Shaping a nanobody against a bacterial lactoylglutathione lyase

The target is a bacterial lactoylglutathione lyase, or glyoxalase I, an enzyme that helps detoxify methylglyoxal.

Target sequence: MIHHVSVGTNDVDRARAFYDPLMALLGYRNVRDYPHSLDYGVTDVVFCVETPVNGERASAGNGVHICFEAADRETVREFYRLALKLGGTDEGAPGTRPNYDAHYYGAFVRDPDGNKIEAVTFVAK

Starting nanobody sequence: QVQLVESGGGLVQAEGSLRLSCLVSGDISNVRSMGWYRQAPGKQREFVARITVADITIYADSVRGRFTISKDNSKKTLYLQMGSLQPEDTAVYYCRLDKRGSYWGQGTQVTVSS

The site on the target includes a helical patch around A24 and L25, the following loop at G27 and Y28, and the neighbouring loop residues V42 and T43. Beside these, a stretch runs from E69 in a strand, through A71 and D72 in a loop, to a helix bearing E74, T75 and E78. Residues are numbered sequentially along each chain, without an antibody numbering scheme.

Nothing here is measured: every structure and every effect on binding is computed. Each mutant is made from, and compared with, the current lead, which at first is the starting nanobody.

1. R50L replaces a CDR2 arginine that lies against target A71 and forms a salt bridge with D72. Binding is predicted to go down. No reliable bound arrangement emerges, probably because leucine has no charge with which to pair with the aspartate.

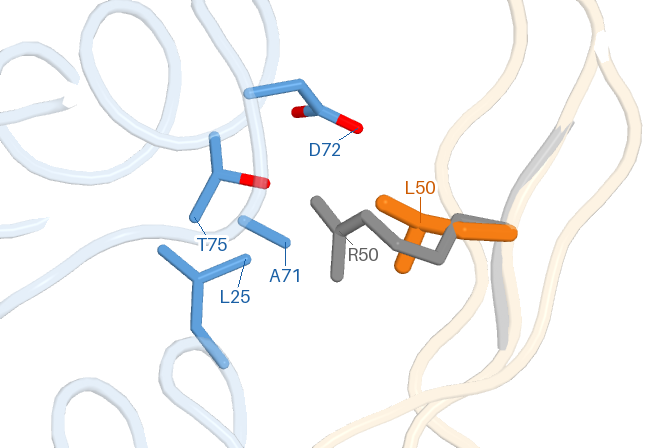
R50L overlaid on the earlier design's pose near target A71 and D72, with the old side chain gray, the new one orange and target residues blue. Each close-up shows one of several predicted models, with close polar atoms joined by dashes; the discussion ignores those that don't recur across predictions.

2. T52L changes a CDR2 threonine that hydrogen-bonds to the backbone of target A24 and touches L25 and G27. The substitution is predicted to weaken binding greatly, and the mutant cannot be placed with confidence. Leucine is larger and has no hydroxyl, so it may be a poor fit so close to the target's main chain.

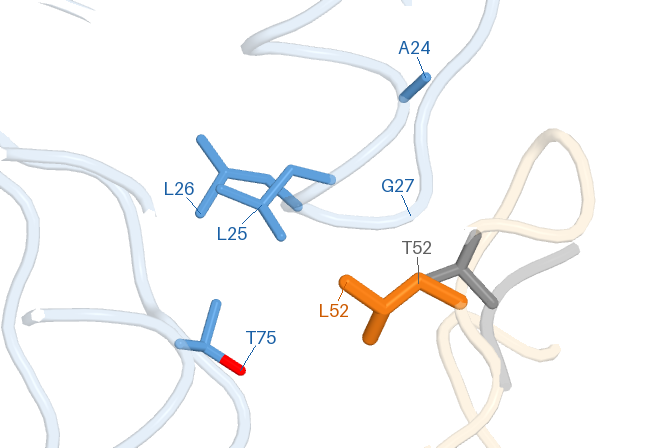
T52L overlaid on the earlier design's pose, with target A24, L25 and G27.

3. R50L/T52A alters both the arginine paired with target D72 and the threonine bonded to the A24 backbone. The model points to a much worse binder, with no dependable pose. The decline exceeds that for R50L alone, suggesting that shrinking the threonine carries a cost of its own.

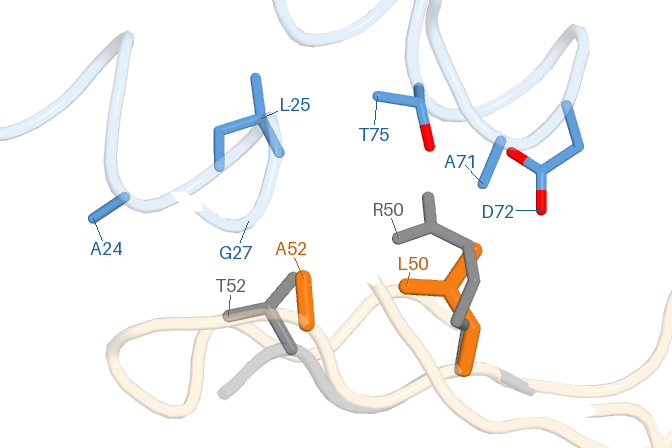
R50L/T52A overlaid on the earlier design's pose, with target A24, L25, A71 and D72.

4. R32L acts on CDR1, where the arginine lies along target G27 and Y28 and engages E69 through both a backbone hydrogen bond and a salt bridge. The predicted grip on the target loosens sharply, leaving the binding geometry uncertain. Leucine keeps some hydrocarbon surface but presumably lacks the reach and polar tip that this position needs.

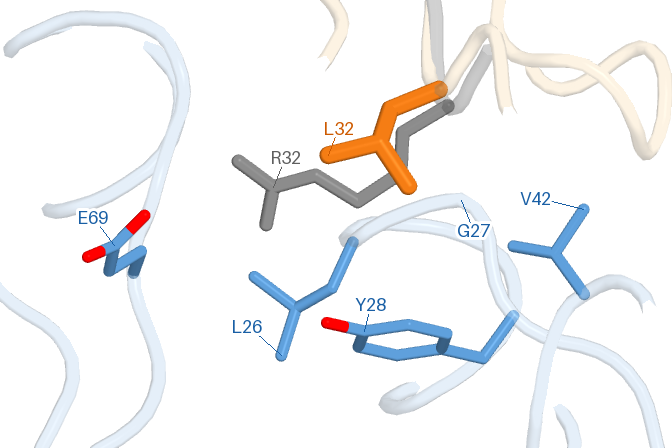
R32L beside target G27, Y28 and E69.

5. R32T puts a small polar residue in place of the same arginine, the partner of target G27, Y28 and E69. The expected effect on affinity is strongly detrimental, and again no pose can be trusted. Polarity alone seems insufficient, since a short, neutral side chain cannot stand in for a long, charged one.

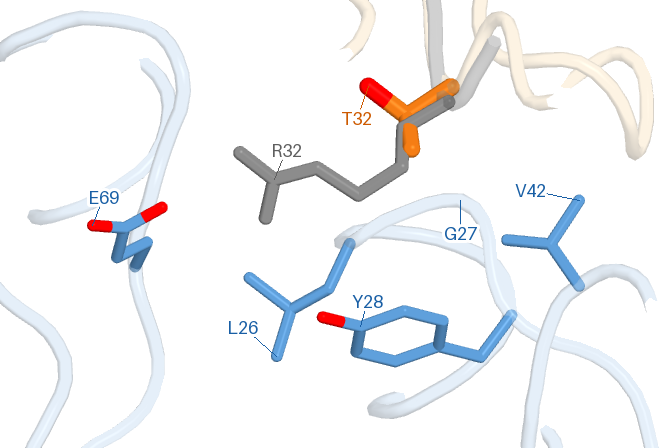
R32T with target G27, Y28 and E69 nearby.

6. I58L swaps one isomer for another at a CDR2 position resting on target L25, E74 and T75. Predicted binding goes up, and this mutant becomes the current lead. Leucine keeps those neighbours and also reaches target E78. Branching farther from the backbone may let it lie better along the helix in this setting.

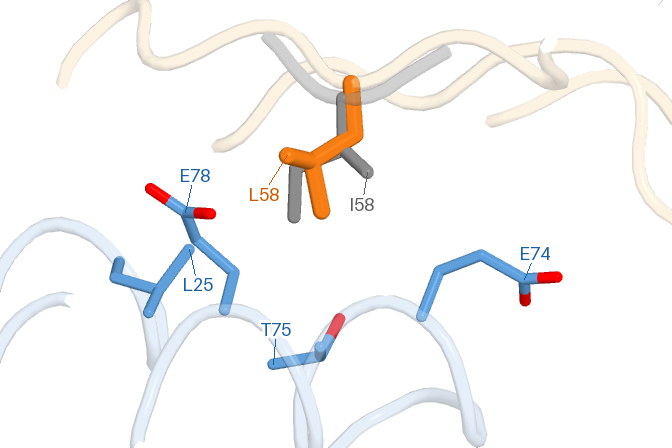
I58L among target L25, E74, T75 and E78.

7. S33W enlarges a CDR1 serine that only grazes target A71. In the calculation, binding weakens greatly and no convincing complex forms. A light contact need not mean spare room, and the indole ring may crowd the target or adjacent binder residues.

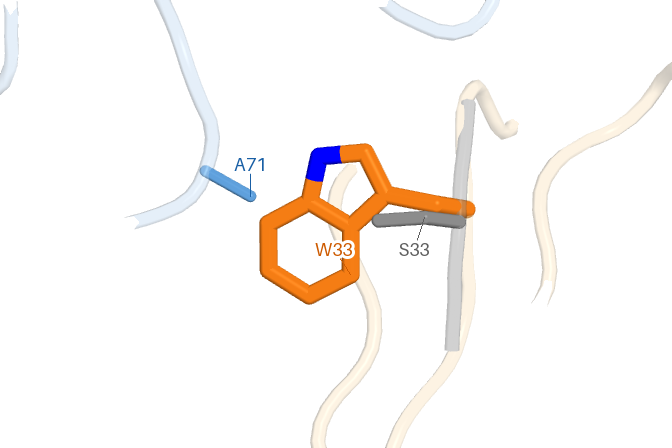
S33W next to target A71.

8. L58W brings a large aromatic residue to the position where leucine meets target L25, E74, T75 and E78. The mutant is predicted to be a far poorer binder, and its placement is unresolved. The space between the two target helices likely suits a medium aliphatic side chain better than a broad, rigid ring.

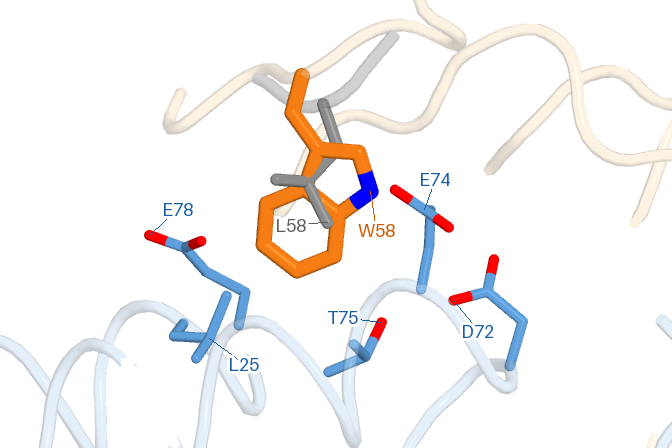
L58W with target L25, E74, T75 and E78.

9. R32V/A54W replaces the arginine that engages target G27, Y28 and E69, along with a CDR2 alanine touching A24. The modelled hold on the target slackens greatly, with no credible pose. Loss of the arginine could explain this, given mutants 4 and 5, but neither substitution is isolated and the effect of A54W remains unknown.

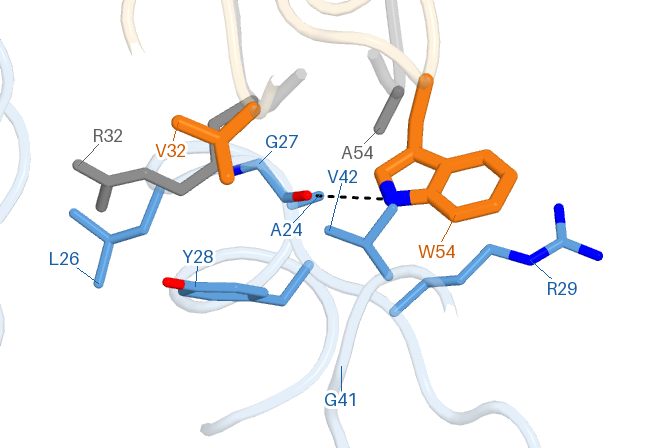
R32V/A54W near target A24, G27, Y28 and V42.

10. T52D introduces an acid where threonine bonds to the backbone of target A24 and contacts L25. The computed effect on affinity is severely unfavourable, and the model settles on no firm arrangement. Aspartate probably pays for burying its charge, and it cannot ordinarily donate a hydrogen bond to a backbone carbonyl.

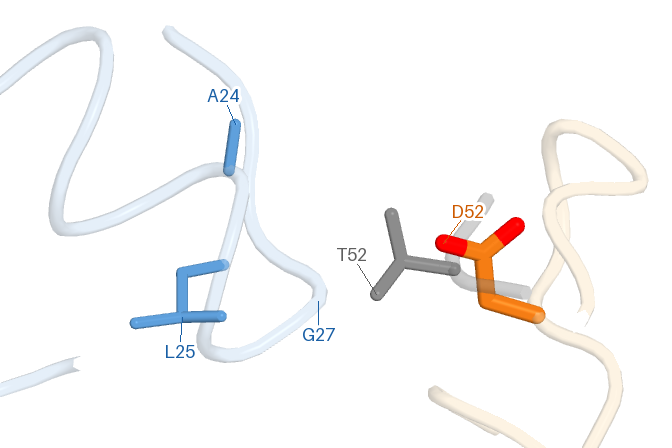
T52D beside target A24, L25 and G27.

11. R50W replaces the arginine that, in the current lead, touches target A71, pairs with D72 and hydrogen-bonds to T75. Predicted binding falls steeply, and the mutant has no well-defined position on the target. Tryptophan offers bulk and a hydrogen-bond donor, but these apparently cannot replace a flexible, positively charged side chain.

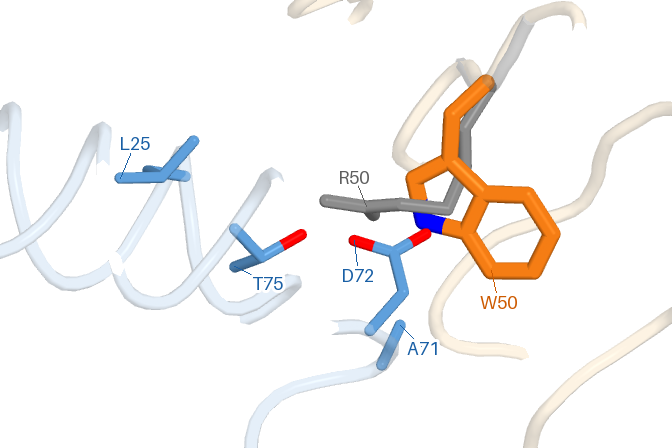
R50W overlaid on the earlier design's pose, with target A71, D72 and T75.

12. V53I adds a methylene group to a CDR2 valine lying on target G27. This is predicted to strengthen binding, so the mutant becomes the current lead, with L58 retained. Isoleucine still covers G27 and now reaches target V42, a plausible gain in nonpolar packing. Elsewhere, binder R32 gains a hydrogen bond to the backbone of target L26, while binder F47 loses contact with target D72.

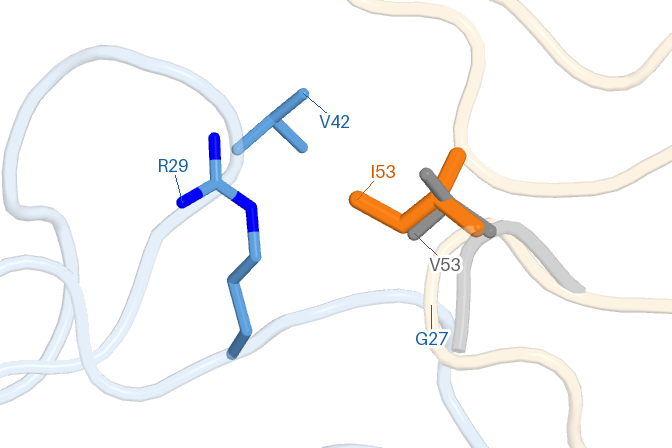
V53I near target G27, R29 and V42.

13. L58E places a charge where leucine sits against target L25, T75 and E78. The prediction is a much weaker binder whose pose is in doubt. Glutamate would cover the target's leucine poorly and is likely to be repelled by its E78.

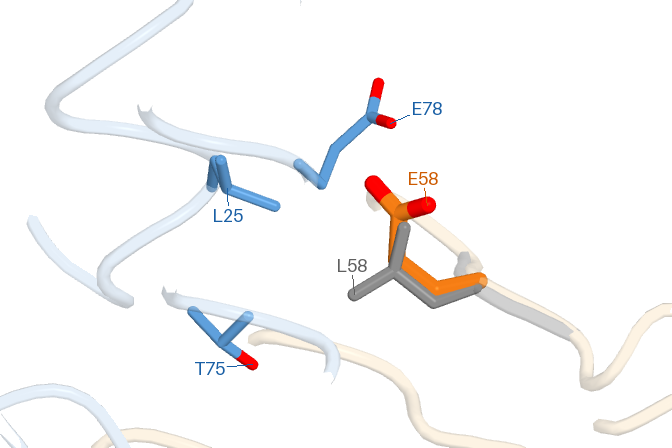
L58E overlaid on the earlier design's pose, with target L25, T75 and E78.

14. I56V shortens a CDR2 isoleucine that contacts target A24 and L25. The modelled grip tightens, and the current lead now carries I53, V56 and L58. Valine touches the same target residues as isoleucine did, so the contacts do not explain the gain.

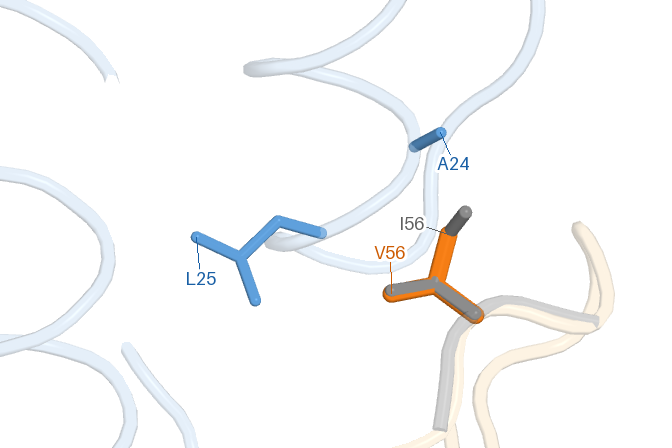
I56V against target A24 and L25.

15. T52N offers an amide in place of the threonine that bonds to the backbone of target A24 and rests on L25 and G27. A large loss of affinity is expected. Asparagine hydrogen-bonds to the backbones of both A24 and L25 and still touches G27, but no longer packs against L25. Binder Y37 also loses its hydrogen bond to target D72, binder R50 its contact with target A71, and binder L58 its contact with target E78. Hydrogen bonding alone is evidently not enough, and threonine's compact shape may help seat the rest of the interface.

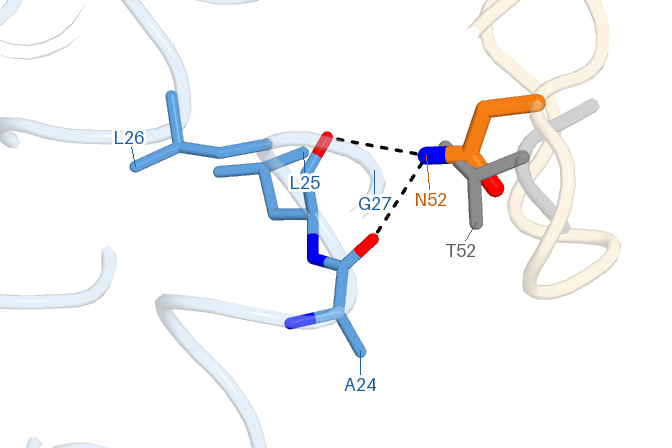
T52N alongside target A24, L25, L26 and G27.

16. V31A trims a CDR1 valine that just brushes target V42. Predicted binding stays about the same, and the current lead keeps its valine. Alanine makes equally marginal contact, which suggests that this side chain contributes little to the interface.

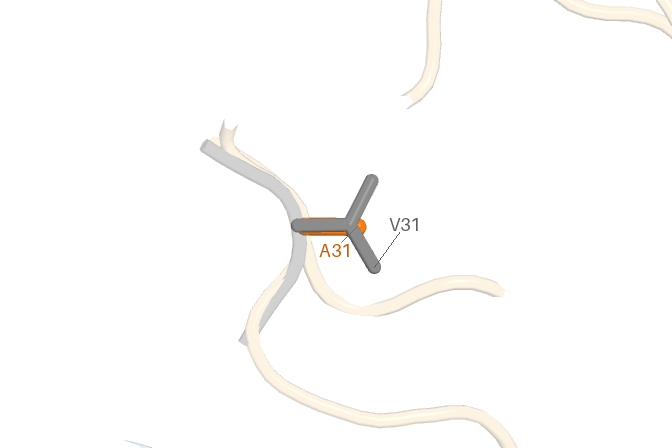
V31A, with no target residue close enough to be drawn.

17. R50Y puts a phenol ring in place of the arginine that meets target A71, D72 and T75. The model predicts greatly weakened binding and yields no secure pose. Tyrosine could in principle donate a hydrogen bond, but like leucine and tryptophan it is uncharged, which points again to the salt bridge with target D72.

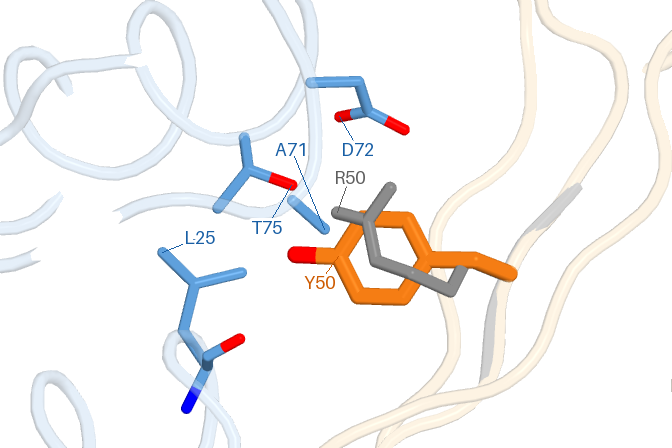
R50Y overlaid on the earlier design's pose, with target A71, D72 and T75.

18. T52D is made again, now in a lead containing I53 and V56, where the threonine bonds to the backbone of target A24 and touches L25 and G27. Once more the prediction is a far worse binder with an uncertain pose. The nearby substitutions do not appear to make a buried acid any more acceptable.

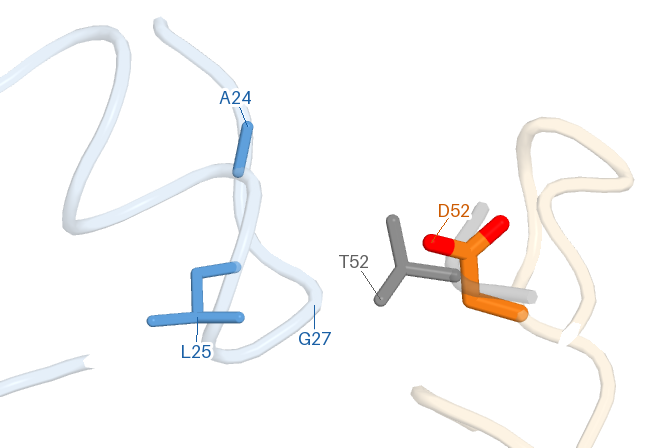
T52D in the updated lead, beside target A24, L25 and G27.

19. V56Y/L58I enlarges the valine on target A24 and L25 and restores isoleucine where leucine now touches target L25, E74 and E78. The predicted grip becomes firmer, making this mutant the current lead. Binder Y56 keeps A24 and L25, extends to target E78 and L82, and hydrogen-bonds to E78, while binder I58 contacts target L25, T75 and E78. A ring spanning both helices with a hydroxyl for the glutamate is a plausible explanation, but the two substitutions arrive together and neither can be credited alone.

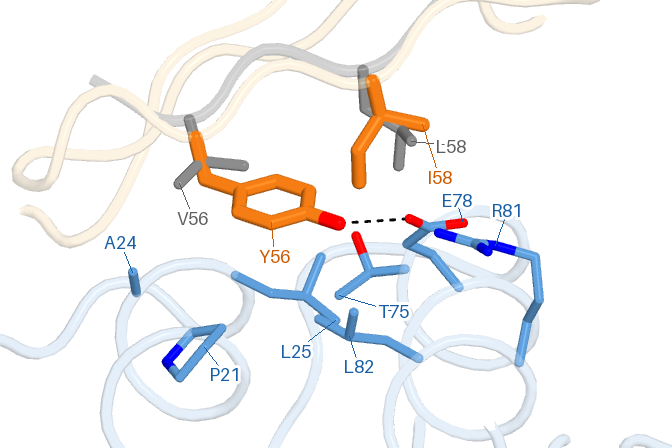
V56Y/L58I with target A24, L25, T75, E78 and L82.

Mutant 19 is the best design overall. It is predicted to bind far better than the starting nanobody, and its interface is modelled with confidence. Because position 58 has returned to isoleucine, the net change is only V53I/I56Y.

Final nanobody sequence: QVQLVESGGGLVQAEGSLRLSCLVSGDISNVRSMGWYRQAPGKQREFVARITIADYTIYADSVRGRFTISKDNSKKTLYLQMGSLQPEDTAVYYCRLDKRGSYWGQGTQVTVSS

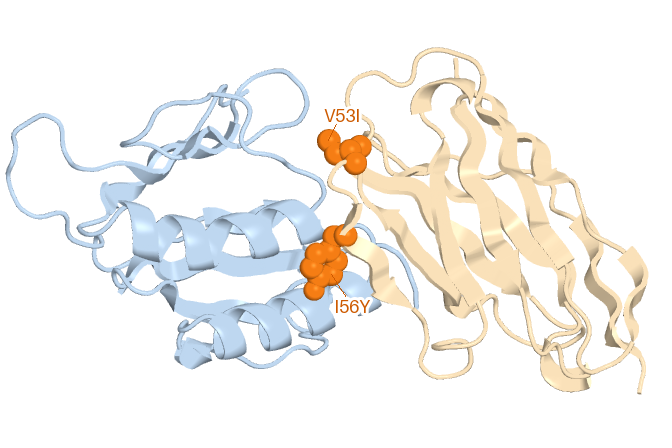
The final complex, with the target pale blue, the binder pale orange and side chains that differ from the start shown as orange spheres.

For this target, the predictions favour keeping binder R32, R50 and T52, since every mutant that replaces one of them fares worse. Position 32 calls for a long side chain with a hydrogen-bonding tip, which in the final design lies along target G27, Y28 and V42 and reaches the L26 and E69 backbones. Position 50 calls for a positive charge opposite target D72, and position 52 for a compact hydroxyl-bearing residue against the A24 backbone. Binder Y37, F47, R96 and D98 add contacts around target A71, D72 and E74, although their importance is untested.

The predicted gains come from the CDR2 residues around this core: isoleucine at 53 to reach target V42, a medium aliphatic residue at 58 over target L25, and, alongside I58, tyrosine at 56 to reach target E78 and L82. The predictions argue against tryptophan at 33 or 58, an acid at 52 or 58, and uncharged replacements for the arginines at 32 and 50.